# Shaping a minibinder against a YbaB/EbfC family protein

The target is a nucleoid-associated protein of the YbaB/EbfC family from Pseudonocardiaceae. The site is mostly helical, combining a stretch near the N-terminus with helices later in the chain and a few loop residues.

Target sequence: MAGIDRWAQGFTEKAQRYQAAQAETEQLRLTASGPGGVVRVTVGADGNVTALELGNKVRTMPPEELAAQILDTMRRAQSGIADRVSEVMSGHLGEEDPQTRTEMLDALRTRFPRMDDEEDEEAPPPPAAQHQDRTPPEDDEDNAPW

The binder is a helical miniprotein of 84 residues.

Starting design: SREERARQMRAFRRETERLNRAAKRKARTVTTPEGAELVSDSLAMAAAARMAFFLFPGPDELSVRLFGKLLPRLRSLMRRLDAQ

Predicted complex (target, then binder):
């Protein structure tokens, strides 16, 4: 008799654990800093930026460099999302329902690749775009026989 | 197309809410261990799907592919709830 009662309570607790994992995931925040701490970005687990902080040294940066640092810092913050969500799921769910968990985590790693995976991969060689101006875009036809 | 993917995502959300409501209704009348397990599994699946909607809110191909992999289990649970 006691085993049946605990069995029923166990099934209710399973659903509550999933709901707790959902709630904690919605509260996740991940922060990364760029070089020298000039750029700092915080994201949620959905990848949305929730905070962007710029230090005073941005006033002396070329705009293109600042834009690149913001994007790189954002990508670095996002790169931890899959691992943080995996920790939340393991903390609440243990090893239950590994198929659904694996599918969600694989999708997260596709959208927000780990920084190690990107740094460890050999960068594709640039296209052999050495020149592209050997043929001027405007053929003035100045060379054309008139 | 983006419009087609948006329709698919809305359909997945509707299926998730249907499952959640059906499981809550069944919970009021369940009297067997098998029925209780089905209710628990259904509520857990709805919560997992809601977590996935938070993580993948947009109607891009990756999101639709993920939910397409989850949908057979959602529908299997729903059919079992209806048969109870």
């Amino acid at each position: 008799m006691a085993g049946i009662d605990r069995w029923a309570q166990g099934f209710t607790e399973k659903a509550q654990r999933y709901q707790a994992a959902q709630a904690e995931t919605e509260q996740l925040r991940l922060t990364a800093s760029g070089p020298g701490g000039v750029v700092r970005v915080t994201v949620g687990a959905d990848g949305n930026v929730t905070a962007l902080e710029l230090g005073n040294k941005v006033r002396t940066m070329p705009p293109e460099e600042l834009a690149a640092q913001i994007l790189d810092t954002m990508r670095r913050a996002q790169s931890g999302i899959a691992d943080r969500v995996s920790e939340v799921m393991s903390g609440h769910l243990g090893e239950e329902d590994p198929q659904t968990r694996t599918e969600m985590l694989d999708a997260l790693r596709t959208r927000f690749p780990r920084m190690d995976d990107e740094e460890d991969e050999e960068a594709p060689p640039p296209p052999a775009a050495q020149h592209q101006d050997r043929t001027p875009p405007e053929d003035d036809e100045d060379n054309a026989p008139w | 197309s983006r419009e087609e993917r948006a329709r698919q995502m809305r359909a997945f959300r509707r299926e998730t809410e249907r499952l959640n409501r059906a499981a809550k209704r069944k919970a009021r009348t369940v009297t067997t261990p098998e029925g209780a397990e089905l209710v628990s599994d259904s509520l857990a699946m709805a919560a997992a799907a809601r977590m996935a909607f938070f993580l993948f809110p947009g109607p891009d191909e990756l999101s639709v592919r993920l939910f397409g992999k989850l949908l057979p289990r959602l529908r299997s649970l729903m059919r079992r709830l209806d048969a109870q």

All structures and changes in binding described here come from computation, and none has been checked by experiment.

At the start, the binder's second helix runs along the target from W7 and F11, past Y18, to T25 and E26. The following loop and third helix meet the target between T100 and R111. Each trial makes one swap in the best design so far and is judged against that design.

## The middle of the interface and the helices around it

Trial 1 is F56H, in the loop after the binder's second helix, where F56 rests against target A107, L108 and R111. The swap appears inconsequential for predicted binding. Histidine keeps those neighbours and adds a hydrogen bond to R111, so a smaller, more polar ring seems to fit without offering an advantage. F56 stays.

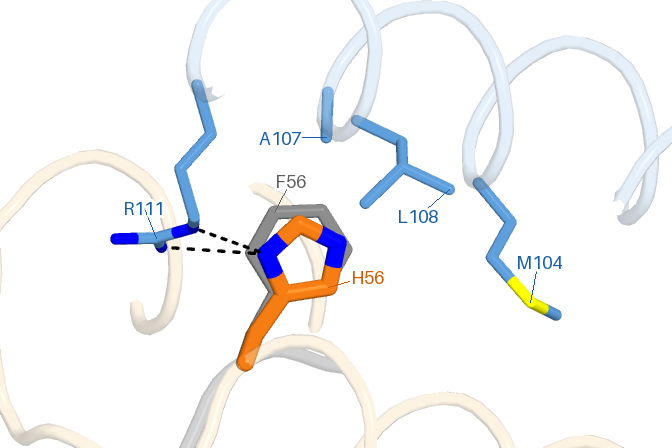
F56H with the old binder laid onto the new pose, showing the old side chain in gray, the new one in orange and target M104, A107, L108 and R111 in blue. Throughout, dashed lines are the polar contacts of just the one model drawn; the description keeps to bonds found in a majority of the models.

Trial 2, M51S, changes a second-helix methionine that lies among target A21, Q22, T25 and M89. The prediction flags affinity as down. Serine reaches only Q22. Elsewhere, binder V30 meets target F11, while binder S40 and R50 lose their contacts. A short polar side chain probably leaves unfilled the space that methionine spans between target helices, and the swap is dropped.

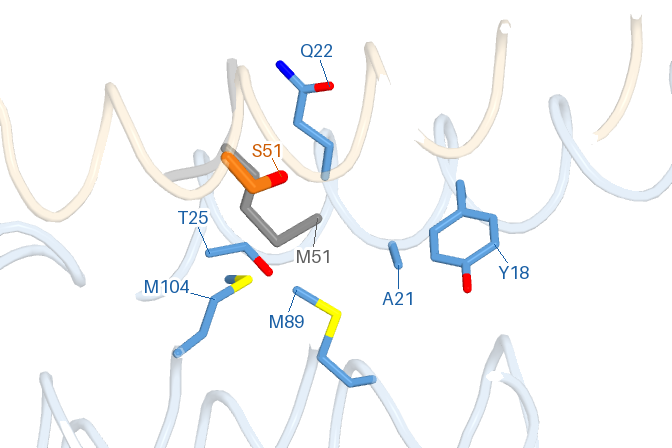
M51S among target Y18, A21, Q22, T25, M89 and M104.

Trial 3 is F67M, at a third-helix position with no steady hold on the target. Carrying it, the binder is predicted to bind like the best design so far. Methionine makes no lasting contact either, and one hydrophobic residue plausibly stands in for another. F67 is retained.

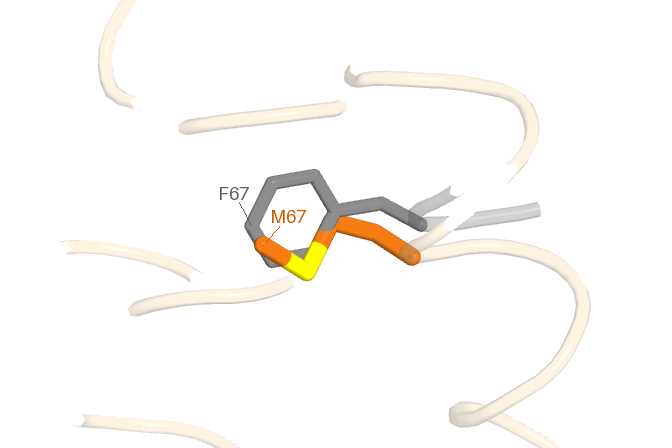
F67M, with no target residue near enough to draw.

Trial 4, A44V, enlarges a second-helix alanine that touches target K14 and Y18. The variant's computed affinity comes out even. Valine touches the same pair, but binder D41 loses its salt bridge to K14, and binder R50 and K69 lose packing against target Q22 and E103. The extra bulk seems to be accommodated without profit, so A44 remains.

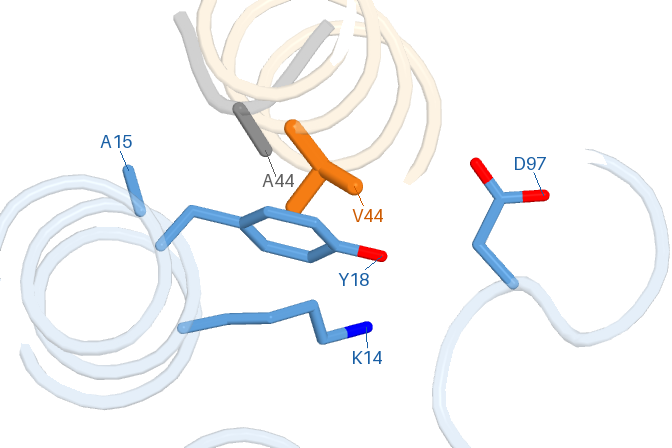
A44V beside target K14, A15, Y18 and D97.

Trial 5 is L19K, in the binder's first helix, where leucine has no stable target contact. The modelled interaction is likely far worse than that of the best design so far. The variant cannot be placed on the target with confidence, so its contacts are unknown. One possibility is that L19 supports the binder's own hydrophobic packing, which a charge would disturb. Leucine stays.

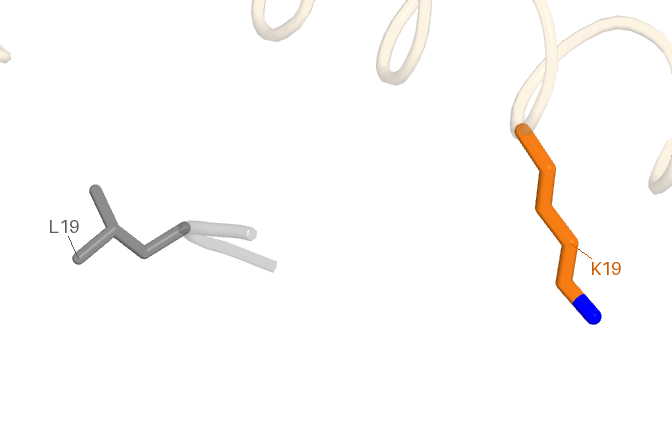
L19K, with the variant laid onto the earlier design's pose and no target residue close enough to show.

## The end of the second helix and the adjoining loop

Trial 6, L55T, replaces a binder leucine nestled against target T25, A45, V85 and L108. In the prediction, the swap appears severely detrimental to binding. Of those contacts threonine keeps only A45, and a backbone hydrogen bond to target R111 does not compensate. Threonine is probably too short and too polar for this largely hydrophobic patch, and it is discarded.

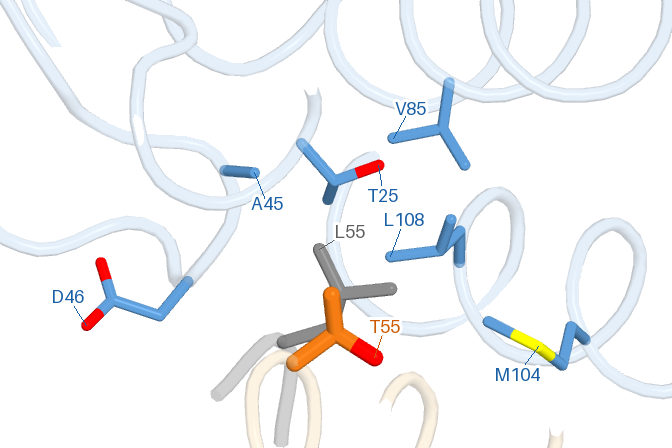
L55T among target T25, A45, D46, V85, M104 and L108.

Trial 7 is L55V, again replacing the leucine that meets target T25, A45, V85 and L108. Predicted affinity goes down. Valine touches only L108, and binder A52 and L66 both lose contact with target M104. Valine resembles threonine in shape but lacks its hydroxyl, which may explain the milder loss. Both branch close to the backbone, reaching less far than leucine and generally suiting a helix less well. L55 is kept.

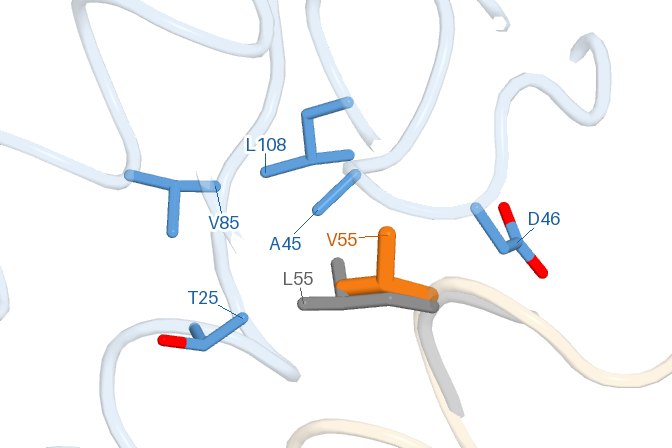
L55V facing target T25, A45, D46, V85 and L108.

Trial 8, F56I, removes the binder ring that lies on target A107, L108 and R111. With this swap, the binder is expected to bind about as well as before. Isoleucine holds on to A107 and L108, while neighbouring binder P57 takes up contact with R111. An aromatic ring seems unnecessary here, but with nothing gained F56 stays.

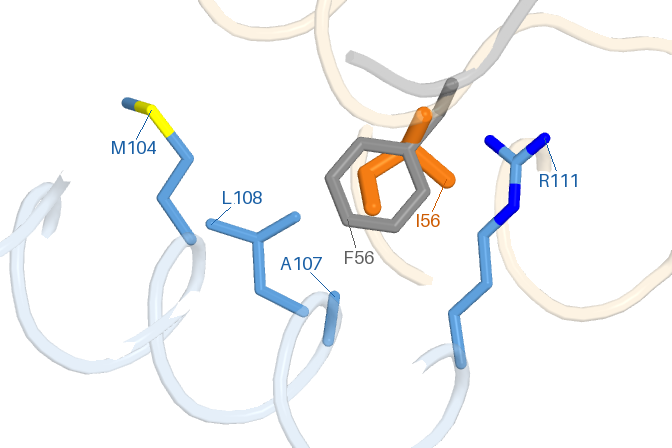
F56I next to target M104, A107, L108 and R111.

Trial 9 is P59G, at a binder loop proline that makes no steady target contact. Set against the best design so far, its predicted affinity comes out behind. Glycine also stays off the target. Binder R50 and F54 lose target Q22 and D46 respectively, while binder V30 gains F11 and R73 gains a hydrogen bond to T100. Proline restricts the backbone and glycine frees it, so a looser loop may be the cost. The swap is not kept.

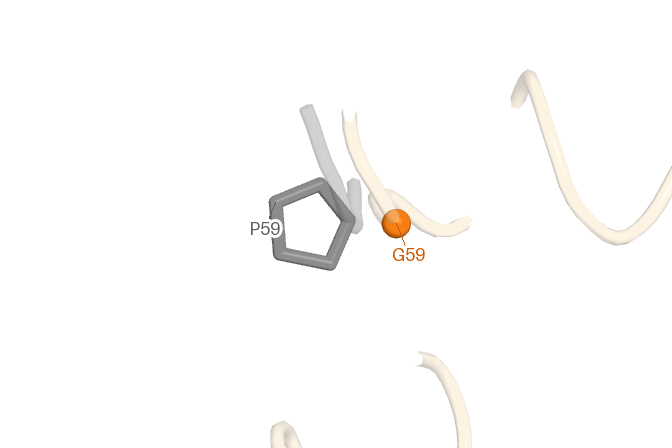
P59G, with no target residue within drawing distance.

Trial 10, F56Q, puts a polar amide where the binder's phenylalanine meets target A107, L108 and R111. The modelled interface is likely as good as before. Glutamine only grazes R111, which gains binder P57 as a neighbour and loses L62. Since so much contact can go at little cost, the side chain at 56 probably contributes less than its location suggests. The design is left unchanged.

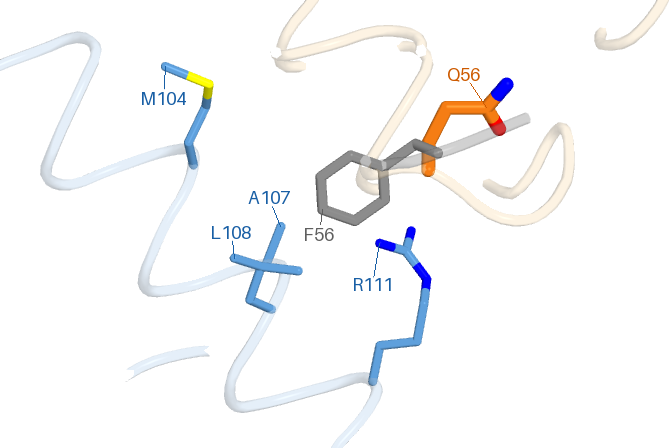
F56Q alongside target M104, A107, L108 and R111.

## The rim and the supporting helix

Trial 11 is R50F, in the binder's second helix, where arginine leans on target Q22. The swap appears to make no real difference to computed binding. Phenylalanine merely brushes Q22, suggesting an edge position that offers a ring little surface to bury against. R50 remains.

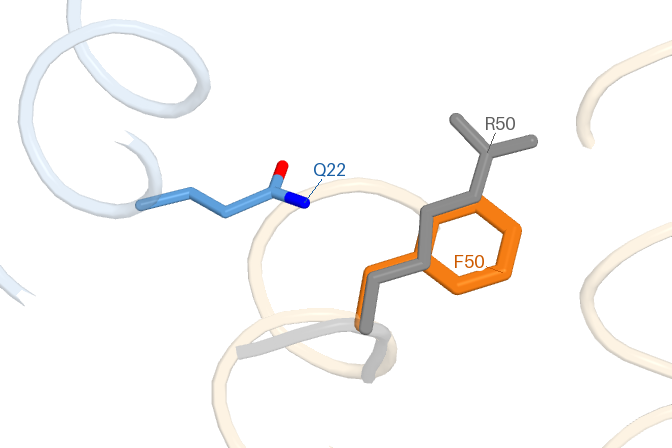
R50F near target Q22.

Trial 12, N20D, adds a negative charge at a first-helix position with no persistent target contact. The prediction flags affinity as up. Aspartate makes no such contact either. Along the second helix, binder A47 takes over target A15 from L43, while binder A44 loses Y18 and R50 loses Q22. These contacts do not explain the gain, though aspartate might interact favorably with the many basic residues of its own helix. N20D is carried forward into the best design so far.

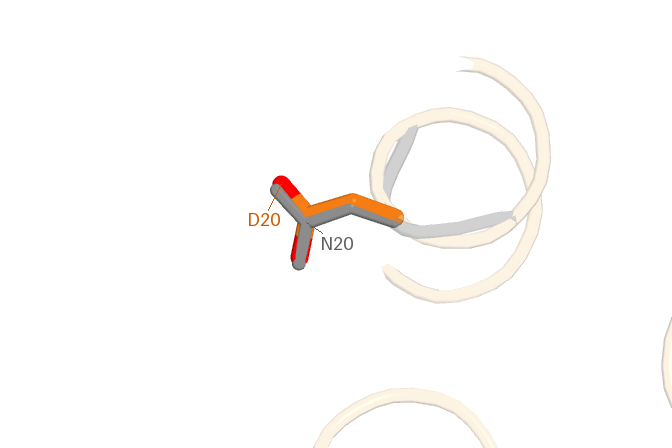
N20D, with the old binder laid onto the new pose and no target residue near enough to appear.

## Around target M104

Trial 13 is A52D, at a second-helix alanine that sits against target M104. Carrying it, the binder is predicted to bind worse than the best design so far. Aspartate still touches M104, and binder A44 and L55 gain contacts with target Y18 and M104 respectively. The likely cost is stripping water from a carboxylate beside a hydrophobic side chain. A52 stays.

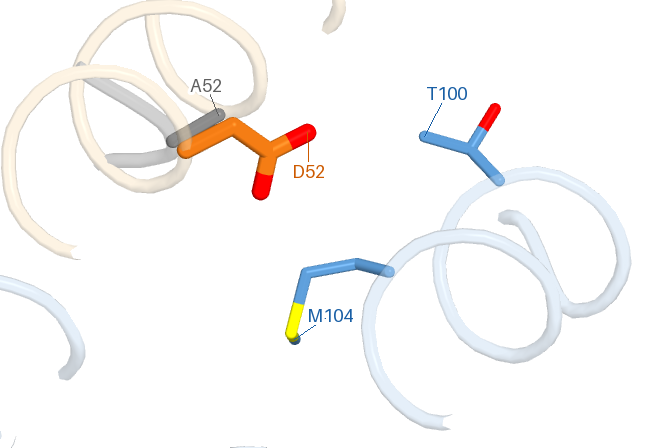
A52D beside target T100 and M104.

Trial 14, M51F, replaces a binder methionine that now touches target A21, Q22 and M89. The variant's predicted affinity comes out ahead. Phenylalanine keeps these partners and also reaches T25 and M104, although binder L55 loses target A45 and binder K69 loses its salt bridge to E103. Together with the serine result, this suggests a cavity between target helices that rewards hydrophobic bulk. M51F joins N20D in the best design so far.

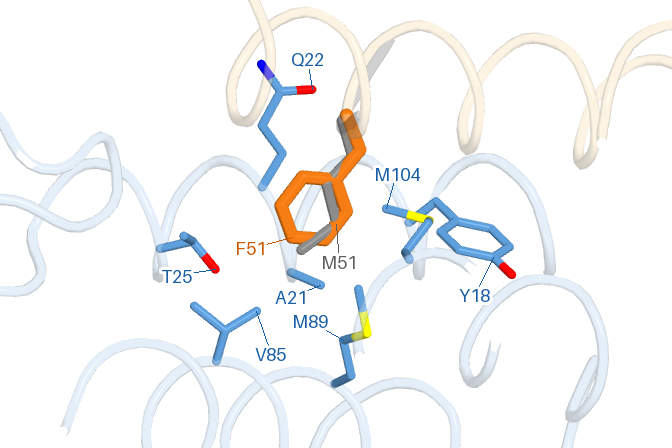
M51F surrounded by target Y18, A21, Q22, T25, V85, M89 and M104.

Trial 15 is A52R, giving the binder a long, positive side chain where alanine meets target M104. Modelled binding is likely worse than that of the best design so far. Arginine maintains the M104 contact, but binder L55 loses target L108, while binder F54 picks up Q22. With both charges disfavored, the position probably suits a small nonpolar residue, and alanine is retained.

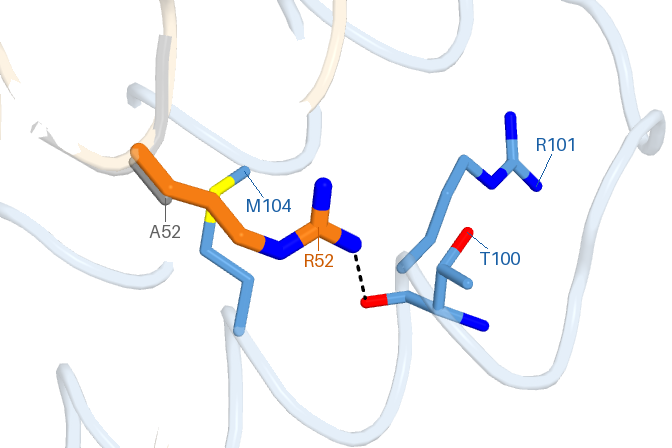
A52R next to target T100, R101 and M104.

## Near target W7 and L108

Trial 16, T32Y, alters a binder loop residue that only skims target W7. The swap appears neutral for predicted binding. Aromatic rings can stack on tryptophan, but this tyrosine makes equally slight contact, perhaps because the loop does not aim it at W7. T32 stays.

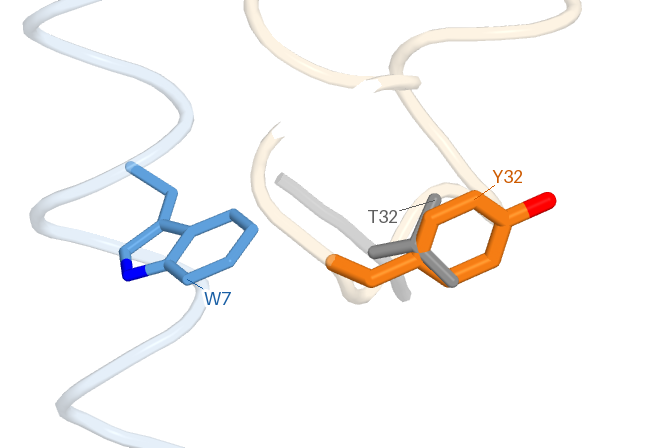
T32Y near target W7.

Trial 17 is L55F, at a binder leucine that by now touches only target L108. Predicted affinity is flat. Phenylalanine contacts T25, A45, V85 and L108, and its backbone hydrogen-bonds to R111. Binder F54 regains target A45 and D46, and binder K69 recovers its salt bridge to E103, but binder S63 loses a hydrogen bond to R111. Leucine may already supply enough hydrophobic reach, so that further contact adds little. L55 is kept.

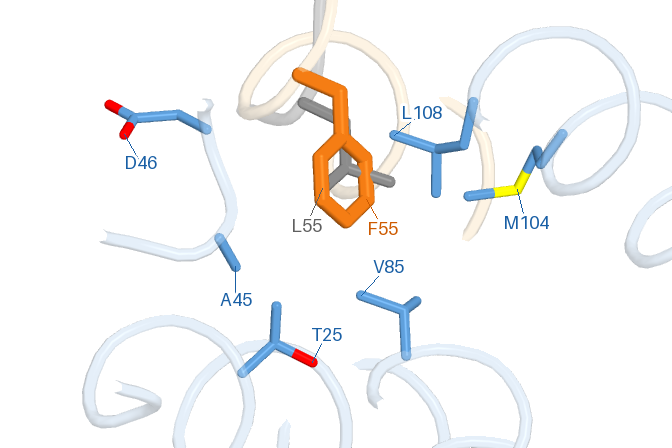
L55F among target T25, A45, D46, V85, M104 and L108.

Trial 18, F56M, puts a flexible chain in place of the binder ring touching target A107, L108 and R111. With it, the binder is expected to bind like the best design so far. Methionine contacts only R111, again suggesting that this position asks little of its side chain. The swap is not adopted.

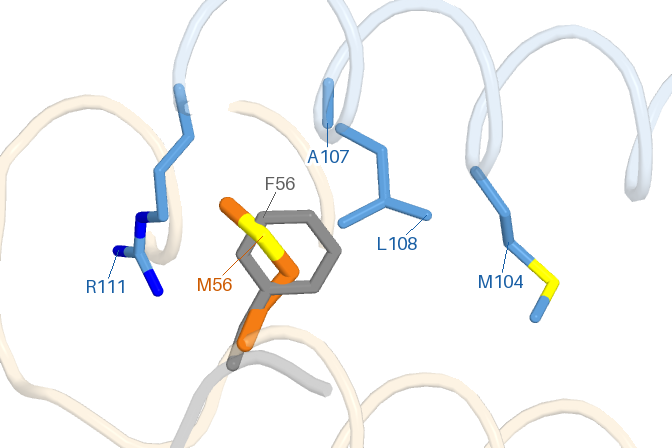
F56M beside target M104, A107, L108 and R111.

## The interface as a whole

The best design overall carries N20D and M51F, and is predicted to bind far better than the starting design, with a confidently modelled interface.

Final design: SREERARQMRAFRRETERLDRAAKRKARTVTTPEGAELVSDSLAMAAAARFAFFLFPGPDELSVRLFGKLLPRLRSLMRRLDAQ

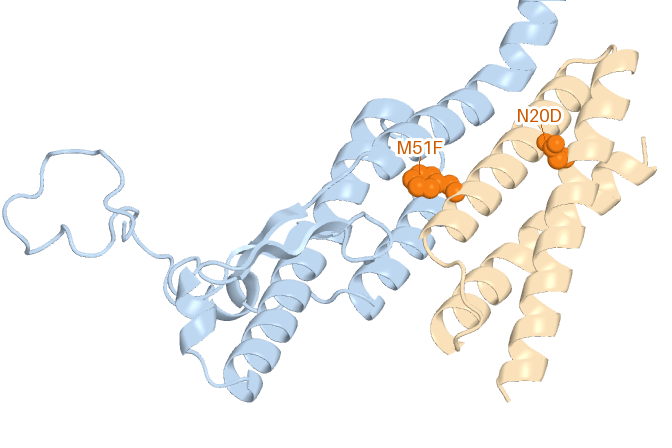
The whole final complex, with the target pale blue, the binder pale orange and the side chains changed by N20D and M51F as orange spheres.

The predictions favor a binder that lays a mostly nonpolar helical face along the target's N-terminal helix. Binder A27, V30, A36, V39, S40 and L43 gather around target F11, and binder A47 and A48 lie against Y18. On the third helix, L62 and L66 cover the region of target M104 and A107. Salt bridges join binder D41 to target K14, D60 to R111, and R73 to D97 and E103, although no swap tests these binder residues directly.

The clearest preferences lie toward the end of the second helix. The predictions favor a large hydrophobic residue at 51, with phenylalanine the best of those tried, and a small uncharged one at 52. At 55 they favor the reach of leucine or phenylalanine. Position 56 accepts varied side chains, and the swaps tried at 32, 44, 50 and 67 change little.

Away from direct contact, the predictions favor leucine at 19, aspartate at 20 and proline at 59, possibly through effects on the binder's own shape. They argue against short side chains at 51 or 55, either charge at 52, lysine at 19 and glycine at 59.